The target was a nucleotidyltransferase domain-containing protein from Spirochaetota, possibly a single domain of it, and the binder was an antibody Fv. All structures, and all verdicts on whether binding rose, fell or held, came from computation rather than experiment.

Target sequence: MKGSSMSLEAERLKRRFKKDRERAEERRARAQGYARTLAQEMGKADPTLRTVIGFGSTFETWRPYRMDSDIDLAIEGGDWGALWSLIPTGEFTVSLIELDIQPEAFAKQVRIHGIVLYEKK

Starting design: VH: QVQLVESGGGVVQPGRSLRLSCAASGFTFSEYSMHWVRQAPGKGLEWVAVISSNGSTKYYADSVKGRFTISRDNSKNTLYLQMNSLRAEDTAVYYCARNGYYISGGPFGLDIWGQGTMVTVSS VL: DIQMTQSPSTLSASVGDRVTITCRASQSISKYLAWYQQKPGKAPKLLIYKASNLESGVPLRFSGSGSGTEFTLTISSLQPDDFATYYCQQLQPPRTFGQGTKVEIK

Modelled complex:
Amino acid sequence: MKGSSMSLEAERLKRRFKKDRERAEERRARAQGYARTLAQEMGKADPTLRTVIGFGSTFETWRPYRMDSDIDLAIEGGDWGALWSLIPTGEFTVSLIELDIQPEAFAKQVRIHGIVLYEKK
Amino acid sequence: QVQLVESGGGVVQPGRSLRLSCAASGFTFSEYSMHWVRQAPGKGLEWVAVISSNGSTKYYADSVKGRFTISRDNSKNTLYLQMNSLRAEDTAVYYCARNGYYISGGPFGLDIWGQGTMVTVSS
Amino acid sequence: DIQMTQSPSTLSASVGDRVTITCRASQSISKYLAWYQQKPGKAPKLLIYKASNLESGVPLRFSGSGSGTEFTLTISSLQPDDFATYYCQQLQPPRTFGQGTKVEIK
């Protein structure tokens, strides 16, 4: 009885972890889609914007993703204040950084591991 | 040991020019963006300027735009501030500071500061 | 331009008190805010980055919280070494500092 009960309890925990991972991956996918749309809107709104790069756990899929994870965006060019004002409050918290002025070691990692979401032609 | 040392401060008349230097040691200077921050006597901190790691991007506070030029020489591990058309309100201690970061966490503020150099603009 | 307003400007406290300092941004800056400590005649020292992360070597009695427009720095039990002036700084253009909060001995 106890051994059977403990085995069922272990199986319930395993299913819960699997469901939690699936929910997180579904949220990550929605976050990526939201970020792609937002990056295109930024490019339309600001002719001086050259690049939008998604990075962090939303786009660097080897990183753990949590149900409260931010969308991390980096911009090259553009007017940060104006672009920031375009971002509505909603399901996702967006962190917008100005990549041009960041330390080079960080900027290199964002360019290597991030995903280009918008690039001016 | 990570260190920033400012120099070049002094007493100058309004309208004159002064060039500040900041010598960096103990870290790879070319990997960091760098800032100047000033503090008037008895007052708070005022951000002045930032320069990117390779020197290609620069931003200035409105109060100094057009008069001050930030620059760097990565081969000499040195940051500079050229201050032209100095005014009495530019009187302050000038700090150079390093922009800290974490690879996975992004930028986080000014983690290393020099001791400052005093600039006094008076007639 | 993003304005940063700290409150209070001056705070009198005793050793052992819980101290809270508030910083308000005129528009959202997400979590891009740092806190600094400055003692007279010395350069500022970074305490907290990205609103809530302690810099290496900072005592655990310091904590930061907030996002968007309102941020707090808390010292859970004030120590003699903590009497200083504290500044917040938002880290996006134009990288504005708050005006400072002086923590004095009561």
């Amino acid at each position: 009885m106890k051994g059977s009960s403990m085995s069922l309890e272990a199986e319930r925990l395993k299913r819960r972890f699997k469901k939690d991972r699936e929910r997180a991956e579904e949220r990550r996918a929605r976050a990526q889609g939201y970020a792609r749309t937002l990056a295109q809107e930024m490019g339309k709104a600001d002719p001086t914007l050259r690049t939008v790069i998604g990075f962090g756990s939303t786009f660097e899929t080897w990183r753990p993703y949590r149900m409260d994870s931010d969308i991390d965006l980096a911009i090259e060019g553009g007017d940060w204040g104006a672009l920031w004002s375009l971002i509505p409050t909603g399901e996702f918290t967006v962190s917008l950084i100005e990549l041009d002025i960041q330390p080079e070691a960080f900027a290199k990692q964002v360019r290597i591991h991030g995903i280009v979401l918008y690039e001016k032609k | 040991q990570v260190q920033l040392v400012e120099s070049g401060g002094g007493v100058v008349q309004p309208g004159r020019s002064l060039r500040l230097s900041c010598a960096a040691s103990g870290f790879t200077f070319s990997e960091y963006s760098m800032h100047w921050v000033r503090q008037a006597p008895g007052k708070g901190l005022e951000w002045v300027a930032v320069i990117s790691s390779n020197g290609s991007t620069k931003y200035y506070a409105d109060s100094v735009k057009g008069r001050f030029t930030i620059s760097r020489d990565n081969s000499k591990n040195t940051l500079y501030l050229q201050m032209n058309s100095l005014r009495a309100e530019d009187t302050a201690v000038y700090y150079c500071a390093r922009n800290g970061y974490y690879i996975s966490g992004g930028p986080f503020g000014l983690d290393i500061w020099g001791q400052g150099t005093m600039v006094t603009v008076s007639s | 331009d993003i304005q940063m307003t700290q409150s209070p400007s001056t705070l009198s406290a005793s050793v052992g008190d819980r101290v809270t300092i508030t910083c308000r941004a005129s528009q959202s800056i997400s979590k891009y805010l740092a806190w600094y400590q400055q003692k007279p005649g010395k350069a500022p020292k970074l305490l907290i980055y990205k609103a809530s992360n302690l810099e290496s070597g900072v005592p655990l009695r310091f904590s930061g919280s907030g996002s968007g427009t309102e941020f707090t720095l808390t010292i859970s039990s004030l120590q003699p070494d903590d009497f200083a002036t504290y500044y917040c700084q938002q880290l996006q253009p134009p990288r504005t500092f708050g005006q400072g909060t002086k923590v004095e001995i009561k």

Residues are numbered sequentially along each chain, not by an antibody scheme. Binder residues carry the prefix VH or VL, and unprefixed residues belong to the target.

In the starting design, VH sat over the target loop from D100 to P103 and the helix that follows it. VH V50, S52, T57 and Y59 surrounded I101, and VH S33 hydrogen-bonded to its backbone. VH Y101, in CDR-H3, lay against P103, A105 and F106. VL covered the strand leading into that loop, with VL Y32 on S95 and I97 and a salt bridge from VL R95 to E98. It also reached two helical tryptophans, W80 and W84.

## Mutant 1

The replacements were VH V50->W / VL S28->W. VH V50 had packed against I101, and the backbone of VL S28 had hydrogen-bonded to W84.

The mutant was far less likely to bind, by the model, and the starting design remained the working design. No reliable pose emerged. An indole in place of the compact valine may have crowded I101, though either tryptophan could have been responsible.

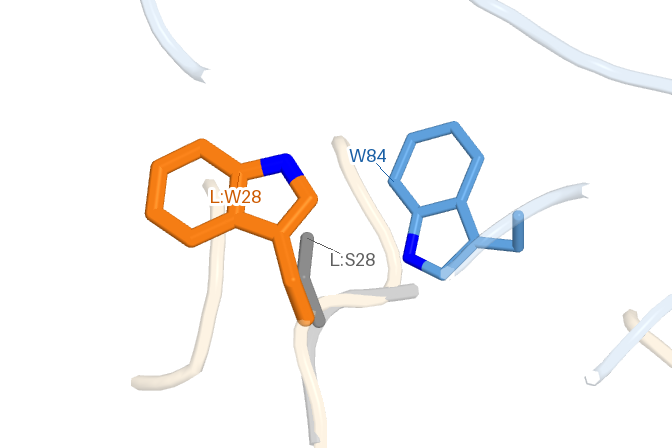
VL S28->W near W84, with the mutant laid onto the earlier design's pose; in the close-ups, old side chains are gray, new ones orange and target residues blue. Only one of the repeated predictions is pictured each time, with dashes for its possible hydrogen bonds; the text follows the consensus of the predictions, so the two can differ.

## Mutant 2

Both replacements lay in CDR-H3: VH N99->H / VH G109->A. The asparagine had rested on P103, while the glycine had no lasting contact with the target.

Predicted affinity increased, and this became the working design. VH H99 packed on I101 and hydrogen-bonded to Q102, while VH A109 still made no steady contact. VL Y32 gained a hydrogen bond to S95. VH S52 and T57 came off I101, and VH S53 lost its bond to the E104 backbone. An imidazole offers both a flat face and polar nitrogens, which plausibly suited the neighboring hydrophobic and amide side chains. The alanine may also have helped by stiffening CDR-H3.

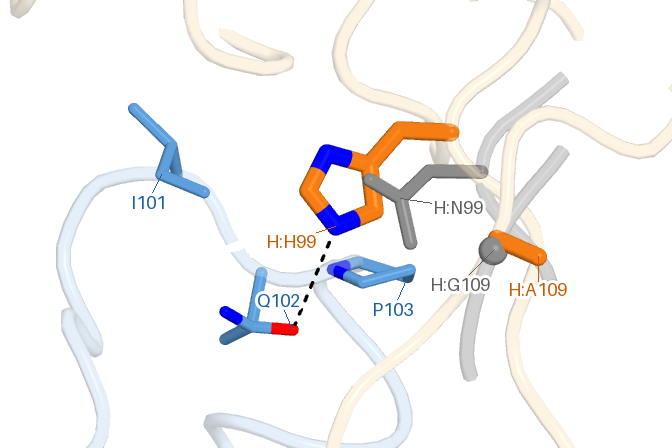
VH N99->H / VH G109->A, shown with I101, Q102 and P103.

## Mutant 3

Two tyrosines were exchanged in VH Y59->N / VL Y32->R. VH Y59 had lain against I101. VL Y32 had packed on S95 and I97 and hydrogen-bonded to S95.

This was a poorer predicted binder and was set aside. VH N59 left I101 and only grazed E98. VL R32 kept the hydrogen bond and the I97 contact, but no longer packed on S95. Losing aromatic cover over these parts of the target was a likely cost, although it could not be divided between the two replacements.

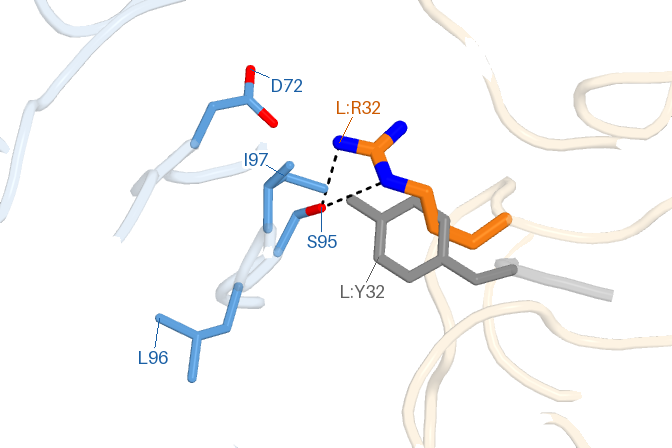
VL Y32->R beside D72, S95, L96 and I97.

## Mutant 4

This mutant carried VH H99->D / VH F108->Y. The histidine had engaged I101 and Q102, and in the working design the phenylalanine packed on Q102, P103 and F106.

Predicted affinity fell sharply, so neither replacement was kept. The complex could not be modelled with confidence. Aspartate would have removed the ring beside I101 and brought negative charge toward an already acidic stretch. The tyrosine hydroxyl might equally have lacked room or a partner.

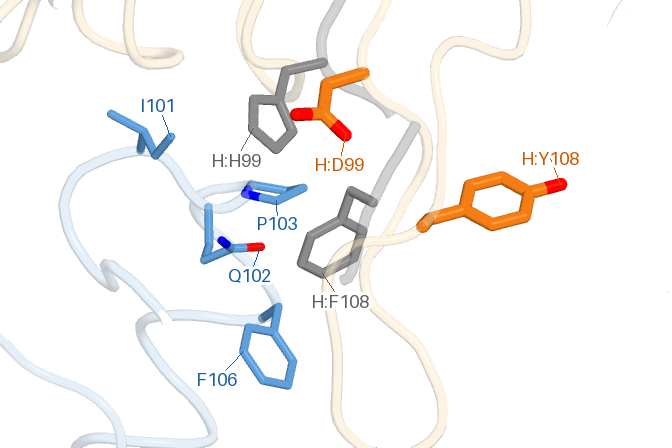
VH H99->D / VH F108->Y, shown with I101, Q102, P103 and F106.

## Mutant 5

The single replacement VH G100->L altered a CDR-H3 residue that had only brushed P103.

By the model, the mutant was much less likely to bind, and the glycine stayed. The leucine made no more contact than the glycine had, and VH T57 regained its packing on I101. These contacts did not explain the decline. CDR-H3 may have needed a tight fit or a backbone shape that glycine allowed and leucine did not.

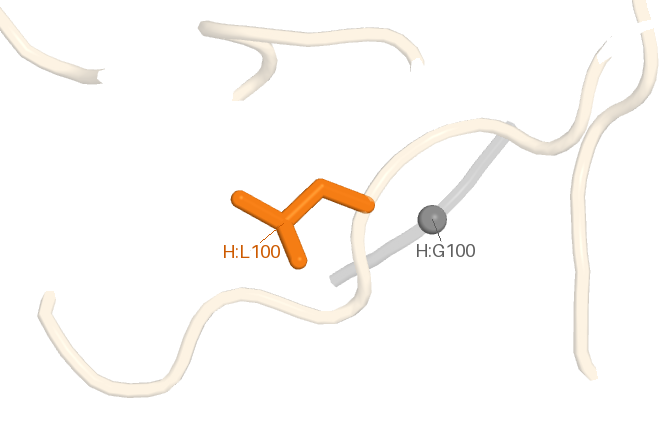
VH G100->L, with no target residue near enough to be drawn.

## Mutant 6

Two serines were changed in VH S33->N / VL S30->M. VH S33 had packed on I101 and hydrogen-bonded to its backbone. VL S30 had made only glancing contact with D70, T93 and S95.

The result was a much poorer predicted binder, with no dependable pose, and it was dropped. A short hydroxyl can approach a backbone closely, and the longer amide may not have fitted the same space. The methionine could not be ruled out as the cause.

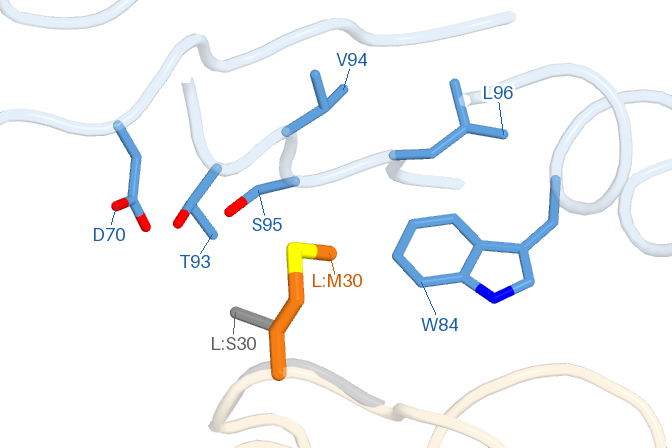
VL S30->M, laid onto the earlier design's pose, near D70, W84 and the stretch from T93 to L96.

## Mutant 7

VL S28->R was tested alone. The serine had met the target through a hydrogen bond from its backbone to W84.

This mutant was more likely to bind, by the model, and took over as the working design. The arginine preserved that bond, packed on W84 and T89, and hydrogen-bonded to the backbone of I87. Nearby, VL K31 gained a salt bridge to D72, while VL Y32 lost its bond to S95. Arginine probably suited the site because its long chain could lie along the indole while its tip reached the loop beyond. Its success also showed that this position could accept a large side chain.

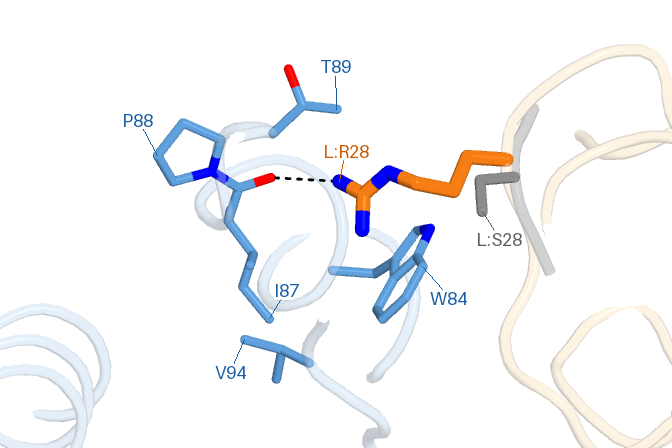
VL S28->R with W84, I87, P88, T89 and V94.

## Mutant 8

The replacements were VL S30->N / VL Q92->S. VL S30 had by now settled against W84. VL Q92 had packed on W80 and hydrogen-bonded to the L96 backbone.

Predicted affinity rose, and both replacements entered the working design. VL N30 packed on W80 and W84 and took over the bond to L96. VL S92 still touched W80, and VL K31 gained packing on S95. The two changes looked complementary: shortening VL residue 92 may have cleared room for an amide from CDR-L1 to meet the strand backbone. Neither was tested alone.

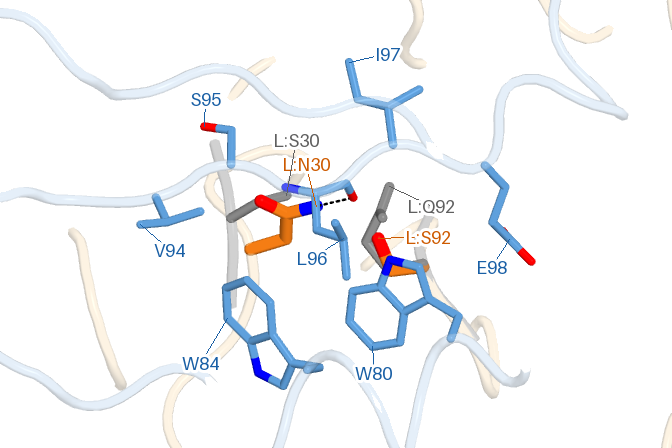
VL S30->N / VL Q92->S with W80, W84 and the strand from V94 to E98.

## Mutant 9

This mutant combined VH Y101->W / VL Y32->R. VH Y101 had spanned P103, A105 and F106, and VL Y32 had rested on I97.

It was a far poorer predicted binder and was not carried forward. VH W101 held P103 and A105 but lost F106, while VL R32 scarcely reached S95 and I97. The backbone hydrogen bond made by VL N30 moved from L96 to V94, and VL K31 lost its salt bridges to D70 and D72. Both variable domains thus gave up packing, and CDR-L1 seemed to have slipped along the strand. VL Y32->R had now appeared in two unfavorable pairs.

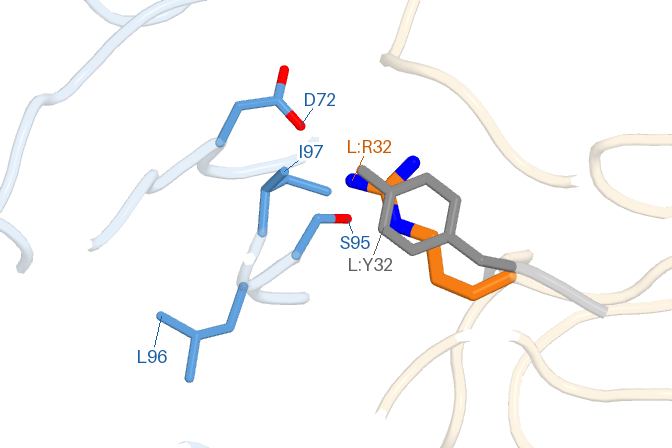
VL Y32->R next to D72 and the strand residues S95, L96 and I97.

## Mutant 10

VH S52->H changed a small CDR-H2 residue that packed on I101 in the working design.

Predicted affinity decreased, and the serine was retained. The histidine kept the I101 contact and added a hydrogen bond to E104. However, VH S53 lost its own bond to E104, VH S33 its packing on I101, and VH Y32 its contact with P103. The ring apparently gained its bond at its neighbors' expense, perhaps by propping VH away from the target loop.

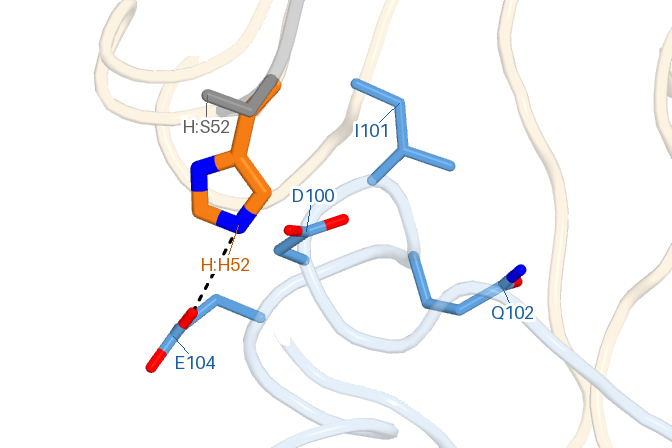
VH S52->H beside D100, I101, Q102 and E104.

## Mutant 11

The replacements were VH G106->L / VL R95->Y. The glycine had made slight contact with F106, and the arginine had formed the salt bridge to E98.

The model found this mutant less likely to bind, leaving the working design unchanged. VH L106 did pack on F106, but VL Y95 merely skimmed I101. The salt bridge was gone, as was the packing of VL P93 on E98. Leaving that carboxylate without its positive partner probably outweighed the new hydrophobic contact, though losing the glycine may also have strained CDR-H3.

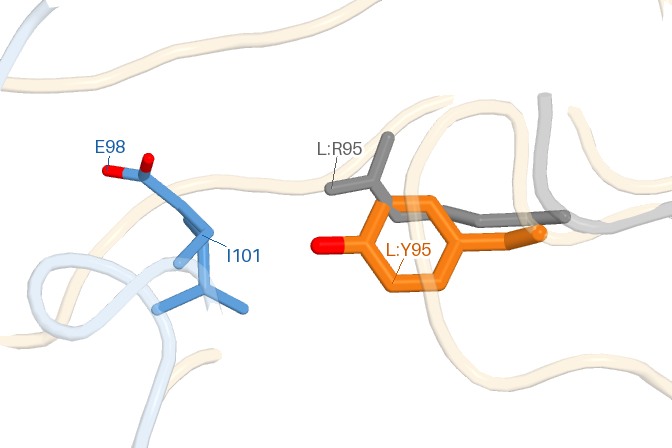
VL R95->Y with E98 and I101.

## Mutant 12

Two basic residues were introduced by VH E31->R / VH S53->K. VH E31 had made a backbone-to-backbone hydrogen bond with E104, and VH S53 had also hydrogen-bonded to that residue.

Predicted affinity dropped steeply, and the pair was discarded. VH R31 preserved the backbone bond, and both new side chains packed on E104, but neither formed a salt bridge. The serine's hydrogen bond disappeared, and VL K31 came off S95. Opposite charge seemed insufficient without the geometry to pair it, although the contacts only partly explained so large a fall.

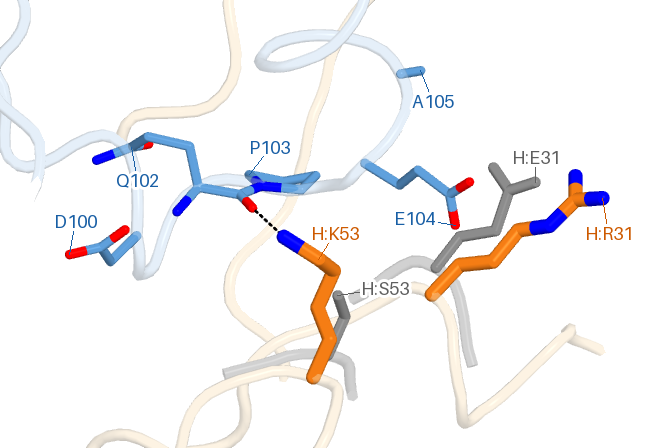
VH E31->R / VH S53->K with D100 and the stretch from Q102 to A105.

## Mutant 13

Isoleucine went into both chains in VH S33->I / VL S92->I. VH S33 had held I101 by packing and a hydrogen bond to its backbone, and VL S92 had touched W80.

This mutant was far less likely to bind, by the model, and was abandoned. It yielded no trustworthy pose. Isoleucine has no hydroxyl to bond with the I101 backbone, and its branched bulk could have crowded either site. Both replacements of VH S33 had ended this way, though each was accompanied by a second change.

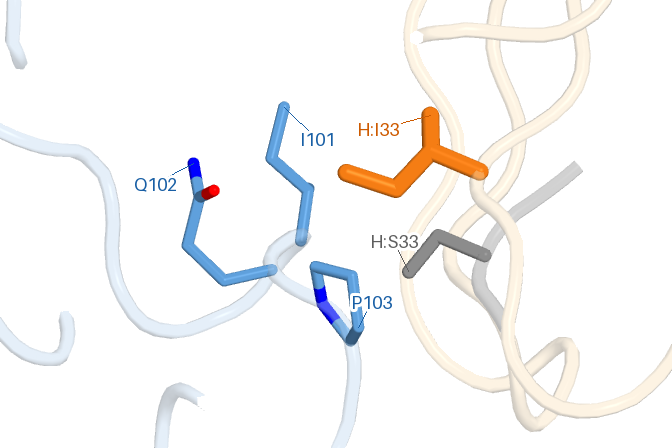
VH S33->I beside I101, Q102 and P103.

## Mutant 14

VL Y32->N was made on its own, replacing the ring that lay on I97.

The mutant was a poorer predicted binder, so the tyrosine remained. The asparagine made no persistent target contact. As in mutant 9, the VL N30 bond moved from L96 to V94, and VL K31 lost both salt bridges. Here a single replacement produced that pattern, suggesting that the tyrosine both covered I97 and helped hold CDR-L1 in position.

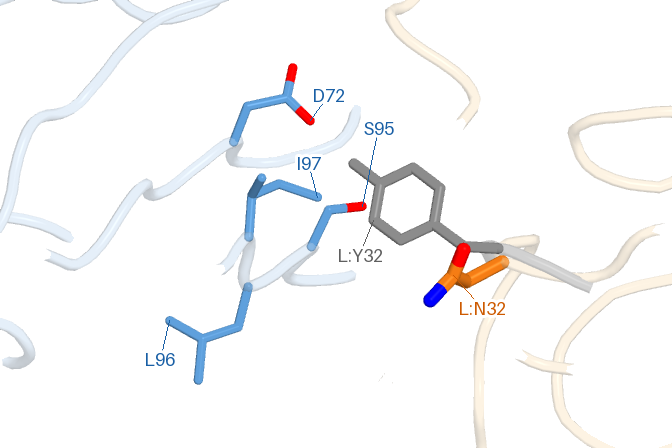
VL Y32->N near D72, S95, L96 and I97.

## The final design

The best design overall was mutant 8, which had accumulated VH N99->H / VH G109->A / VL S28->R / VL S30->N / VL Q92->S. It was a far better predicted binder than the starting design, and its interface was modelled with confidence.

Final design: VH: QVQLVESGGGVVQPGRSLRLSCAASGFTFSEYSMHWVRQAPGKGLEWVAVISSNGSTKYYADSVKGRFTISRDNSKNTLYLQMNSLRAEDTAVYYCARHGYYISGGPFALDIWGQGTMVTVSS VL: DIQMTQSPSTLSASVGDRVTITCRASQRINKYLAWYQQKPGKAPKLLIYKASNLESGVPLRFSGSGSGTEFTLTISSLQPDDFATYYCQQLSPPRTFGQGTKVEIK

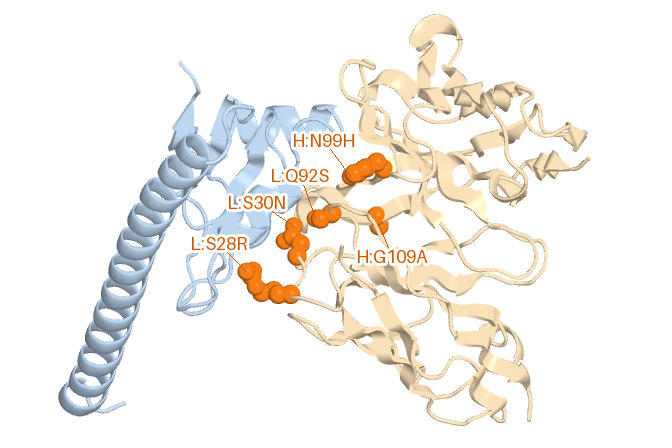
The whole final complex, with the target pale blue, the binder pale orange and the side chains that differ from the start as orange spheres.

## What the target wanted

Around I101 and Q102, the predictions favored a close fit: serines at VH 33, 52 and 53, valine at VH 50, tyrosine at VH 59, and histidine at VH 99 for both packing and hydrogen bonding. Tyrosine at VH 101 covered P103, A105 and F106. Much of this evidence came from paired replacements, so individual preferences were tentative.

On the VL side, they favored arginine at VL 28 along W84, and asparagine at VL 30 paired with serine at VL 92 to engage W80, W84 and the L96 backbone. The tyrosine ring at VL 32 suited I97. The best design also placed basic side chains where they could form salt bridges, VL K31 with D70 and D72 and VL R95 with E98.

The predictions argued against added bulk around I101 or at VH G100, against trading VL Y32 for a polar, nonaromatic residue, and against leaving E98 unpaired. They also disfavored the long basic pair beside E104. New contacts tended not to help when established ones were lost around them without compensation.